Design review of a minibinder against a bacterial acetyltransferase

A loop methionine flanked by glycines marks the site on this bacterial acetyltransferase, alongside helices bearing phenylalanines and strands bearing charged side chains. The starting binder has 65 residues, with a long loop between the second and third of its four helices. All structures and binding effects here are predicted by computation, and none is measured.

Target: MQVTSVSVEEFDRLVEVWEAAVRATHHFLSEEDIAHFRPLVRNEFLQAVSLFAVRDARGVVTGFAGVANGKLEMLFVHPAHHGAGIGRCLVEHAIEAHEVVEVDVNEQNPQAVGFYERLGFSTYRRSPTDGMGKPFPILHMRLRAPRRQDDEERRGHEA

Starting binder: MTERQRKLRELYRLAKIMSLKEFLKFLRNNPEYNFGIGFPGGRMAFYVKLKNMSEEEFEEFLSRQ

The two are predicted to dock like this:
């Protein structure tokens, strides 16, 4: 499974993936909320982060991530492609290629919490309510000490 | 005023004067200000909501925190 950069010409597709993922996982959001955020995602959020994506055999984006300043800011997988390892692939790329070390996760999403824990993240802080004061406890997660997979690699830098 | 309320007031002030990229960098460098957001768009949506609040809207929001 290959992760590639995203061109501006593909941003409309990223918005489609974002909307589909949001509708499948955030049913408490109204149609008004989604309509409010759609142009913001398209015109501001996607431009504020470094983007990369996974594509199907036809080259169509099926999931994407956005990172900034060592933090995973966006991770959306089209619901038709759940269970294919796309999210894991994107996060592994974020860690390895973009030096991501942090992510925030809604505590009430235990599948997402477990997902990030299996990828090496641990909760280091908890916010009982989110920044807007909603009763959505947020787990602030940080990658465990960077894994030094190969002592030979480290030994080469020191040599 | 609580510590949370004081931090929210500072974030409101910063959202009015910073770009989104600058705001994300501020939060990265000042993690005690990062509350997280439990819905799509996350901290970027939070920035937009703060930036677009009038002072009256913000004070009403703050009073409920």
């Amino acid at each position: 499974m290959q992760v590639t950069s995203v061109s501006v010409e593909e941003f409309d597709r990223l918005v489609e993936v974002w909307e589909a993922a949001v509708r499948a996982t955030h049913h408490f959001l109204s149609e008004e909320d989604i309509a409010h955020f759609r142009p913001l995602v398209r015109n501001e959020f996607l431009q504020a982060v470094s983007l990369f994506a996974v594509r199907d055999a036809r080259g169509v984006v099926t999931g994407f991530a956005g990172v900034a300043n060592g933090k995973l800011e966006m991770l959306f997988v089209h619901p038709a492609h759940h269970g294919a390892g796309i999210g894991r692939c994107l996060v592994e790329h974020a860690i390895e290629a973009h030096e991501v070390v942090e992510v925030d996760v809604n505590e009430q999403n235990p599948q997402a919490v477990g997902f990030y824990e299996r990828l090496g993240f641990s909760t280091y802080r908890r916010s009982p309510t989110d920044g807007m004061g909603k009763p959505f406890p947020i787990l602030h997660m940080r990658l465990r000490a960077p894994r030094r997979q190969d002592d030979e690699e480290r030994r080469g830098h020191e040599a | 005023m609580t510590e949370r309320q004081r931090k929210l007031r500072e974030l409101y002030r910063l959202a009015k004067i910073m770009s989104l990229k600058e705001f994300l960098k501020f939060l990265r460098n000042n993690p005690e200000y990062n509350f997280g957001i439990g819905f799509p768009g996350g901290r970027m949506a939070f920035y937009v909501k703060l930036k677009n609040m009038s002072e009256e809207e913000f004070e009403e929001f703050l009073s409920r925190q």

Each trial is compared with the baseline, the best design up to that point.

Trial 1. F35I and I37L, both in the binder's long loop, are expected to help. Both old side chains rest on target G131, and F35 also makes a backbone hydrogen bond to target S127. Their replacements only graze this region, but binder R4 and Q65 gain hydrogen bonds to the backbone of target G131 and M132. The benefit may come from the binder settling differently around that loop. Both mutations enter the baseline.

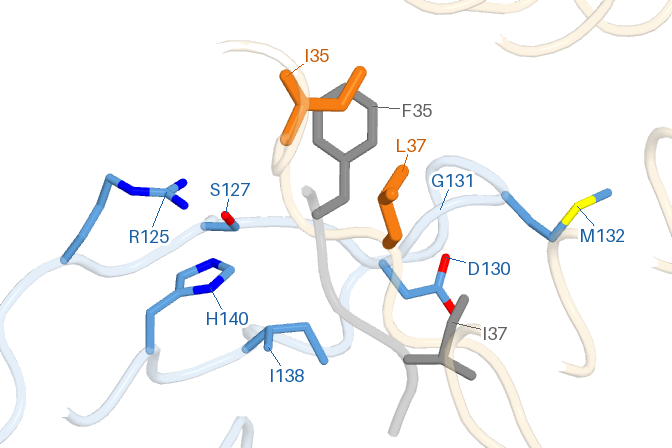
F35I and I37L near target R125, S127 and G131, with old side chains gray, new ones orange and target residues blue. Throughout, dashed lines are the polar contacts of just the one model drawn; only those that persist from model to model count as bonds in the text.

Trial 2. F39W in the long loop and R43Y in helix 3 are expected to hurt badly. F39 lies against target M132, whereas the larger tryptophan just brushes target F37. R43 forms a salt bridge with target E73, despite the like charge of target K71 nearby, and tyrosine holds neither. Losing that polar anchor may contribute. The baseline stands.

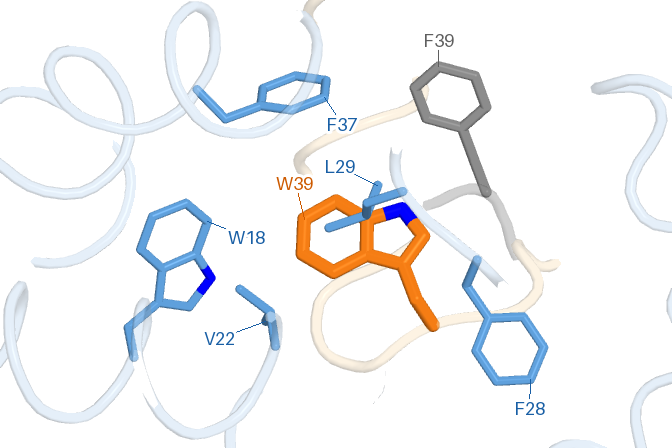
F39W near target F28, L29 and F37, with the old binder laid onto the new pose.

Trial 3. M44Q and K49R, both in helix 3, are expected to hurt considerably and are dropped. Binder M44 fills a hydrophobic patch of target F45, V49 and M74. Glutamine keeps only F45, adding a hydrogen bond to its backbone. Arginine at 49 leans on target M132 as lysine does. Reduced nonpolar contact is the visible cost, but the pairing leaves the cause open.

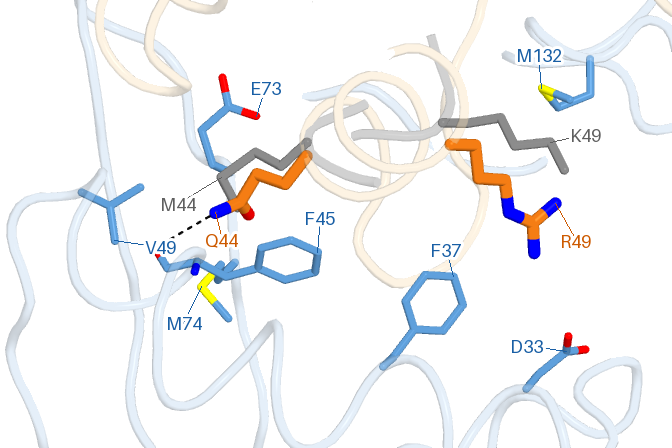
M44Q and K49R among target F37, F45, V49, M74 and M132.

Trial 4. With L24E in helix 2 and M44V in helix 3, binding is expected to suffer greatly. The variant has no reliable placement, so its contacts cannot be read. Glutamate puts a negative charge where leucine skims target A48 and E73, and valine has less reach than methionine toward target F45, V49 and M74. Either could matter, and neither is kept.

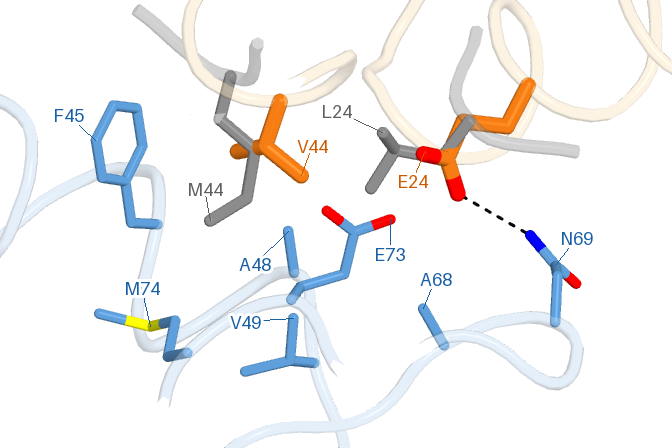
M44V and L24E beside target F45, A48, V49, E73 and M74.

Trial 5. G38R in the long loop and M44Y in helix 3 are expected to hurt severely. The binder's position on the target becomes uncertain. In the baseline, G38 makes a backbone hydrogen bond with target G131, an approach that may leave little room for a side chain. Tyrosine could also crowd the target F45 patch that methionine occupies. The baseline is unchanged.

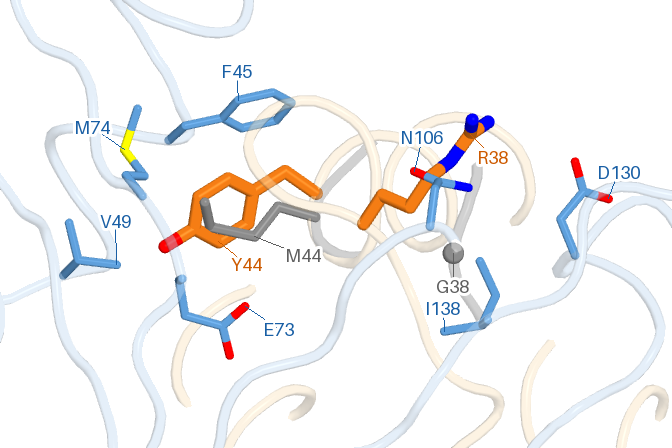
G38R and M44Y near target F45, M74, N106 and D130, with the variant laid onto the earlier design's pose.

Trial 6. A large loss is expected from F46Y in helix 3 with Q65R at the binder's C-terminus. F46 covers target G131 and M132, while tyrosine keeps only M132, perhaps because its hydroxyl fits poorly there. R65 retains glutamine's hydrogen bond to the M132 backbone and adds packing against that residue. These modest shifts hardly explain so large a loss. Both mutations are discarded.

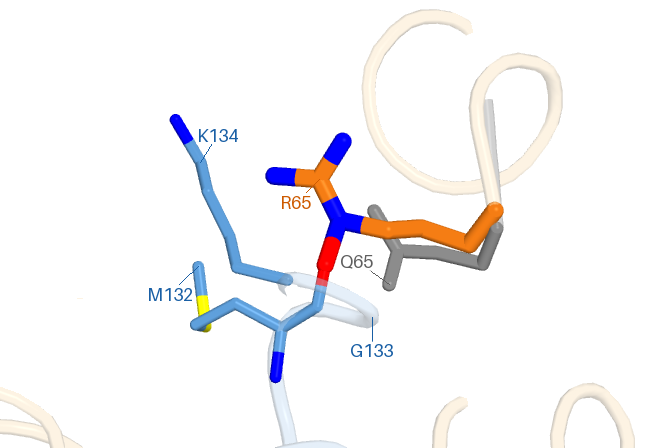
Q65R beside target M132, G133 and K134, with the old binder laid onto the new pose.

Trial 7. K7L in helix 1 and R43Y in helix 3 are expected to hurt substantially. Binder position 7 makes no lasting target contact with either side chain. Tyrosine again forfeits the salt bridge to target E73 and scarcely reaches target K71, while binder A45 loses target F45. This second setback casts suspicion on R43Y, though it is never tested alone. The baseline holds.

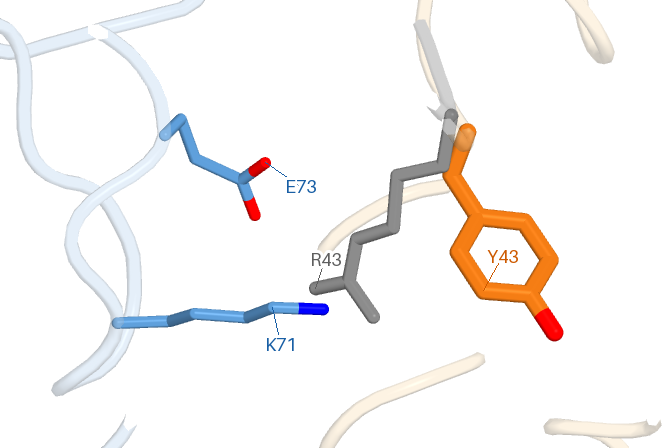
R43Y beside target K71 and E73.

Trial 8. M44Q and A45I, neighbors in helix 3, are expected to help. Glutamine keeps target F45 but gives up target V49 and M74. Isoleucine meets target F37 and F45 as alanine does, with more nonpolar surface to offer their rings. Binder G38 gains a backbone hydrogen bond with target N106. Since M44Q also appears in trial 3, its effect seems to depend on its partner, and isoleucine may compensate for the lost methionine. Both are carried forward.

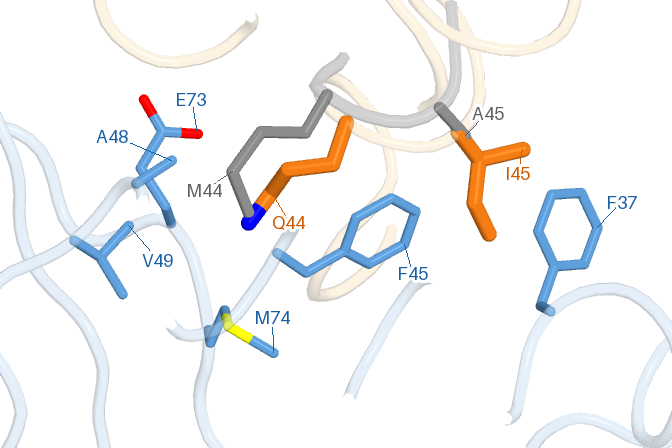
M44Q and A45I near target F37, F45, V49 and M74.

Trial 9. Binding is expected to benefit from F39Y in the long loop and R43S in helix 3. F39 now touches target H26 and F28, and tyrosine retains F28. Serine trades arginine's salt bridge for hydrogen bonds to both target K71 and E73. A small neutral hydroxyl plausibly suits this oppositely charged pair because it avoids repelling the lysine. Binder I45 also reaches target L29. The pair joins the baseline.

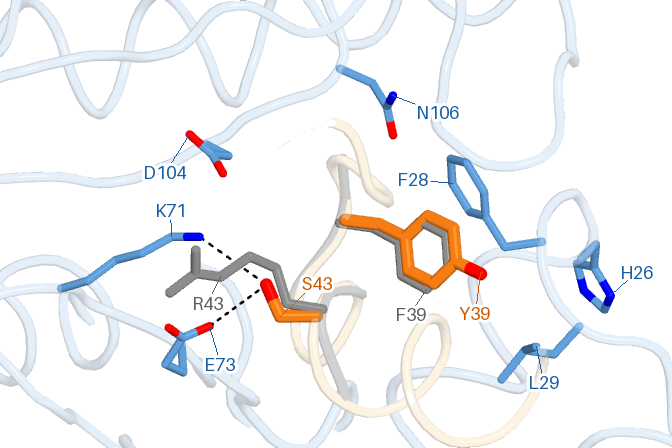
R43S and F39Y with target H26, F28, K71 and E73.

Trial 10. I35R and Y39G, both in the long loop, are expected to hurt sharply. I35 makes a backbone hydrogen bond with target G131, but arginine only skirts the target from S127 to G131. Glycine removes the ring that rests on target F28 and may loosen the loop, since binder G38 also loses its bond to target N106. Neither mutation is retained.

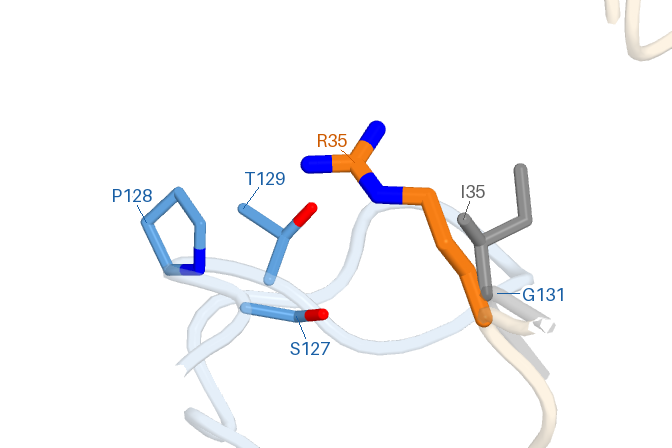
I35R alongside target S127, P128, T129 and G131.

Trial 11. L8Q in helix 1 and F61K in helix 4 are expected to hurt a great deal. Leucine and glutamine at 8 both make only glancing contact around target G131. F61 sits against target M132, and lysine loses that contact. Both mutations make hydrophobic positions polar, which could disturb the binder's own core as well as uncover the methionine. The baseline stays.

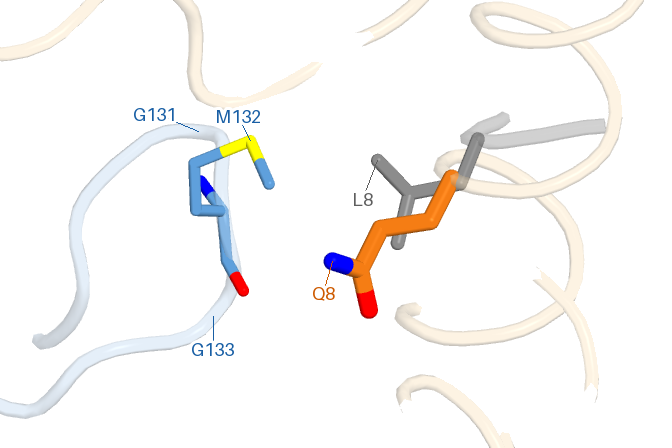
L8Q near target G131, M132 and G133.

Trial 12. G36A in the long loop and K49R in helix 3 are expected to make little difference. Alanine preserves glycine's backbone hydrogen bond with target G131. Arginine keeps target M132 and adds contact with target F37 and a salt bridge to target D33, while binder S43 loses its bond to target E73. Gains and losses may cancel, and K49R appears tolerable in this setting. The pair is not adopted.

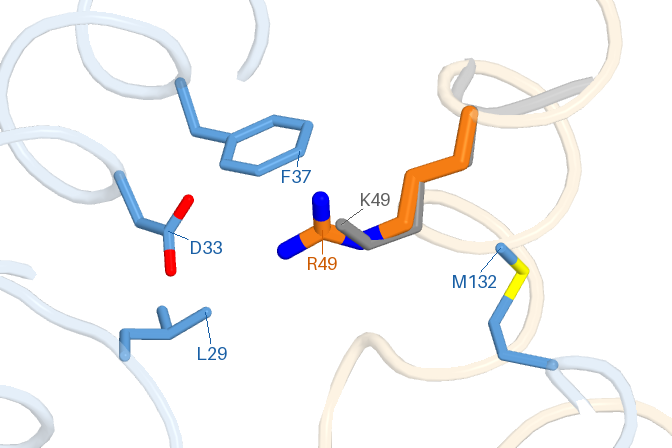
K49R among target L29, D33, F37 and M132.

Trial 13. Q44R and N52S, both in helix 3, are expected to hurt heavily. Arginine keeps glutamine's contact with target F45, reaches target M74 and forms a salt bridge with target E73. Serine loses asparagine's faint contact with target H36. Elsewhere, the hydrogen bonds from binder S43 to target K71 and binder G38 to target N106 disappear, so arginine may win its contacts by displacing others. Both mutations are set aside.

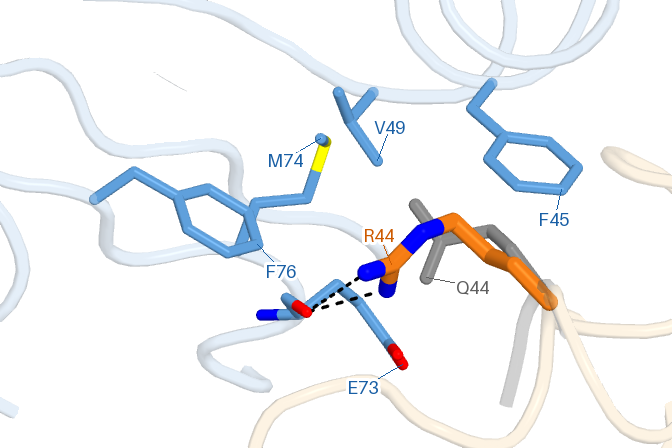
Q44R near target F45, E73 and M74.

Trial 14. For P31Y and G38N in the long loop, the expected harm is large. Tyrosine keeps proline's backbone hydrogen bond to target R125. Asparagine replaces glycine's backbone pairing with target N106 by another hydrogen bond, and presses against target N106 and F136. Backbone bonds from binder I35 to target G131 and binder G41 to target E73 are lost, suggesting that added bulk or the missing proline reshapes the loop. The baseline remains.

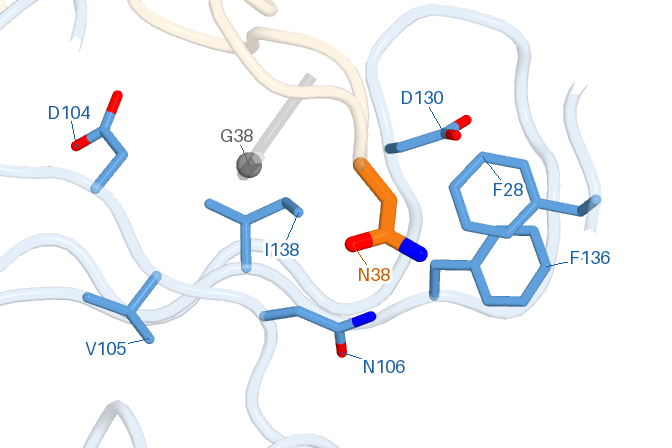
G38N near target D104, N106 and F136.

Trial 15. L20R in helix 2 and N34Y in the long loop are expected to hurt markedly, and are not kept. No dependable bound arrangement emerges. Baseline L20 nestles against target E44, F45 and A48, and N34 hydrogen-bonds to target D104. Charge at the first position or a bulky ring at the second could disrupt these anchors.

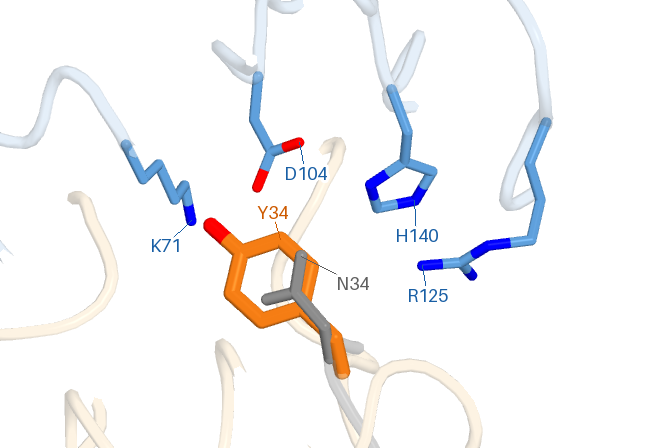
N34Y near target D104, R125 and H140, with the variant laid onto the earlier design's pose.

Trial 16. K25L and R28K, both in helix 2, are expected to leave binding about the same. Leucine touches target N69 as lysine does. K28 also keeps N69, but lacks arginine's hydrogen bond to its backbone, contact with target K71 and salt bridge to target E102. Those interactions seem dispensable here, or are offset by new hydrogen bonds from binder R4 and Q44. The baseline is retained.

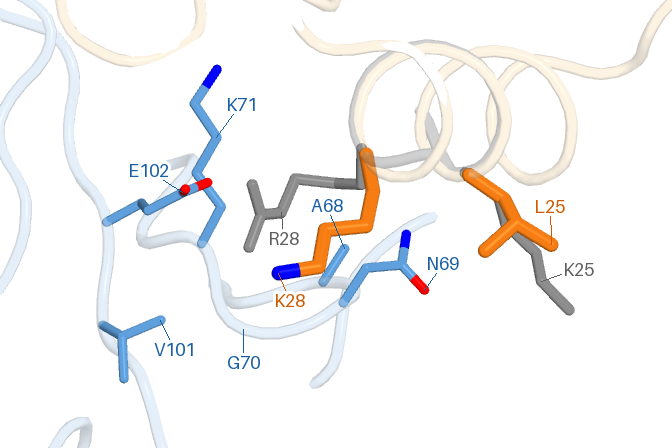
R28K and K25L beside target N69, K71 and E102.

The best design is the one from trial 9, carrying F35I, I37L, F39Y, R43S, M44Q and A45I. It is predicted to bind far better than the start, and its modelled interface is confident.

Final binder: MTERQRKLRELYRLAKIMSLKEFLKFLRNNPEYNIGLGYPGGSQIFYVKLKNMSEEEFEEFLSRQ

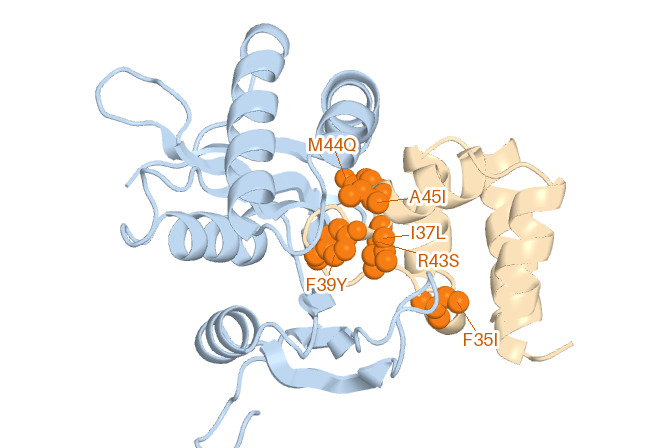
The final complex, with the target pale blue, the binder pale orange and side chains that differ from the start as orange spheres.

The predictions favor hydrophobic cover for two parts of this target, although paired mutations make each residue's share an inference. Binder L20, I45 and V48 gather on target F45, with the latter two also meeting target F37. Binder F46, K49 and F61 surround target M132. Between these patches, the long loop appears to need G38 and an undisturbed backbone to pair with target N106 and G131, with N34 bonding to target D104 and a phenylalanine or tyrosine at 39 facing target F28.

At target K71 and E73, the favored arrangement is a small polar serine at binder 43, followed by glutamine at 44 together with isoleucine at 45. Binder positions 25, 28, 36 and 49 seem to allow some variation. The predictions disfavor designs with tyrosine at 34, 43 or 46, a side chain at 38, tryptophan or glycine at 39, valine, tyrosine or arginine at 44, or charge at 20, 24, 35 or 61. An extra salt bridge is no assurance of better predicted binding, especially when existing hydrogen bonds are lost with it.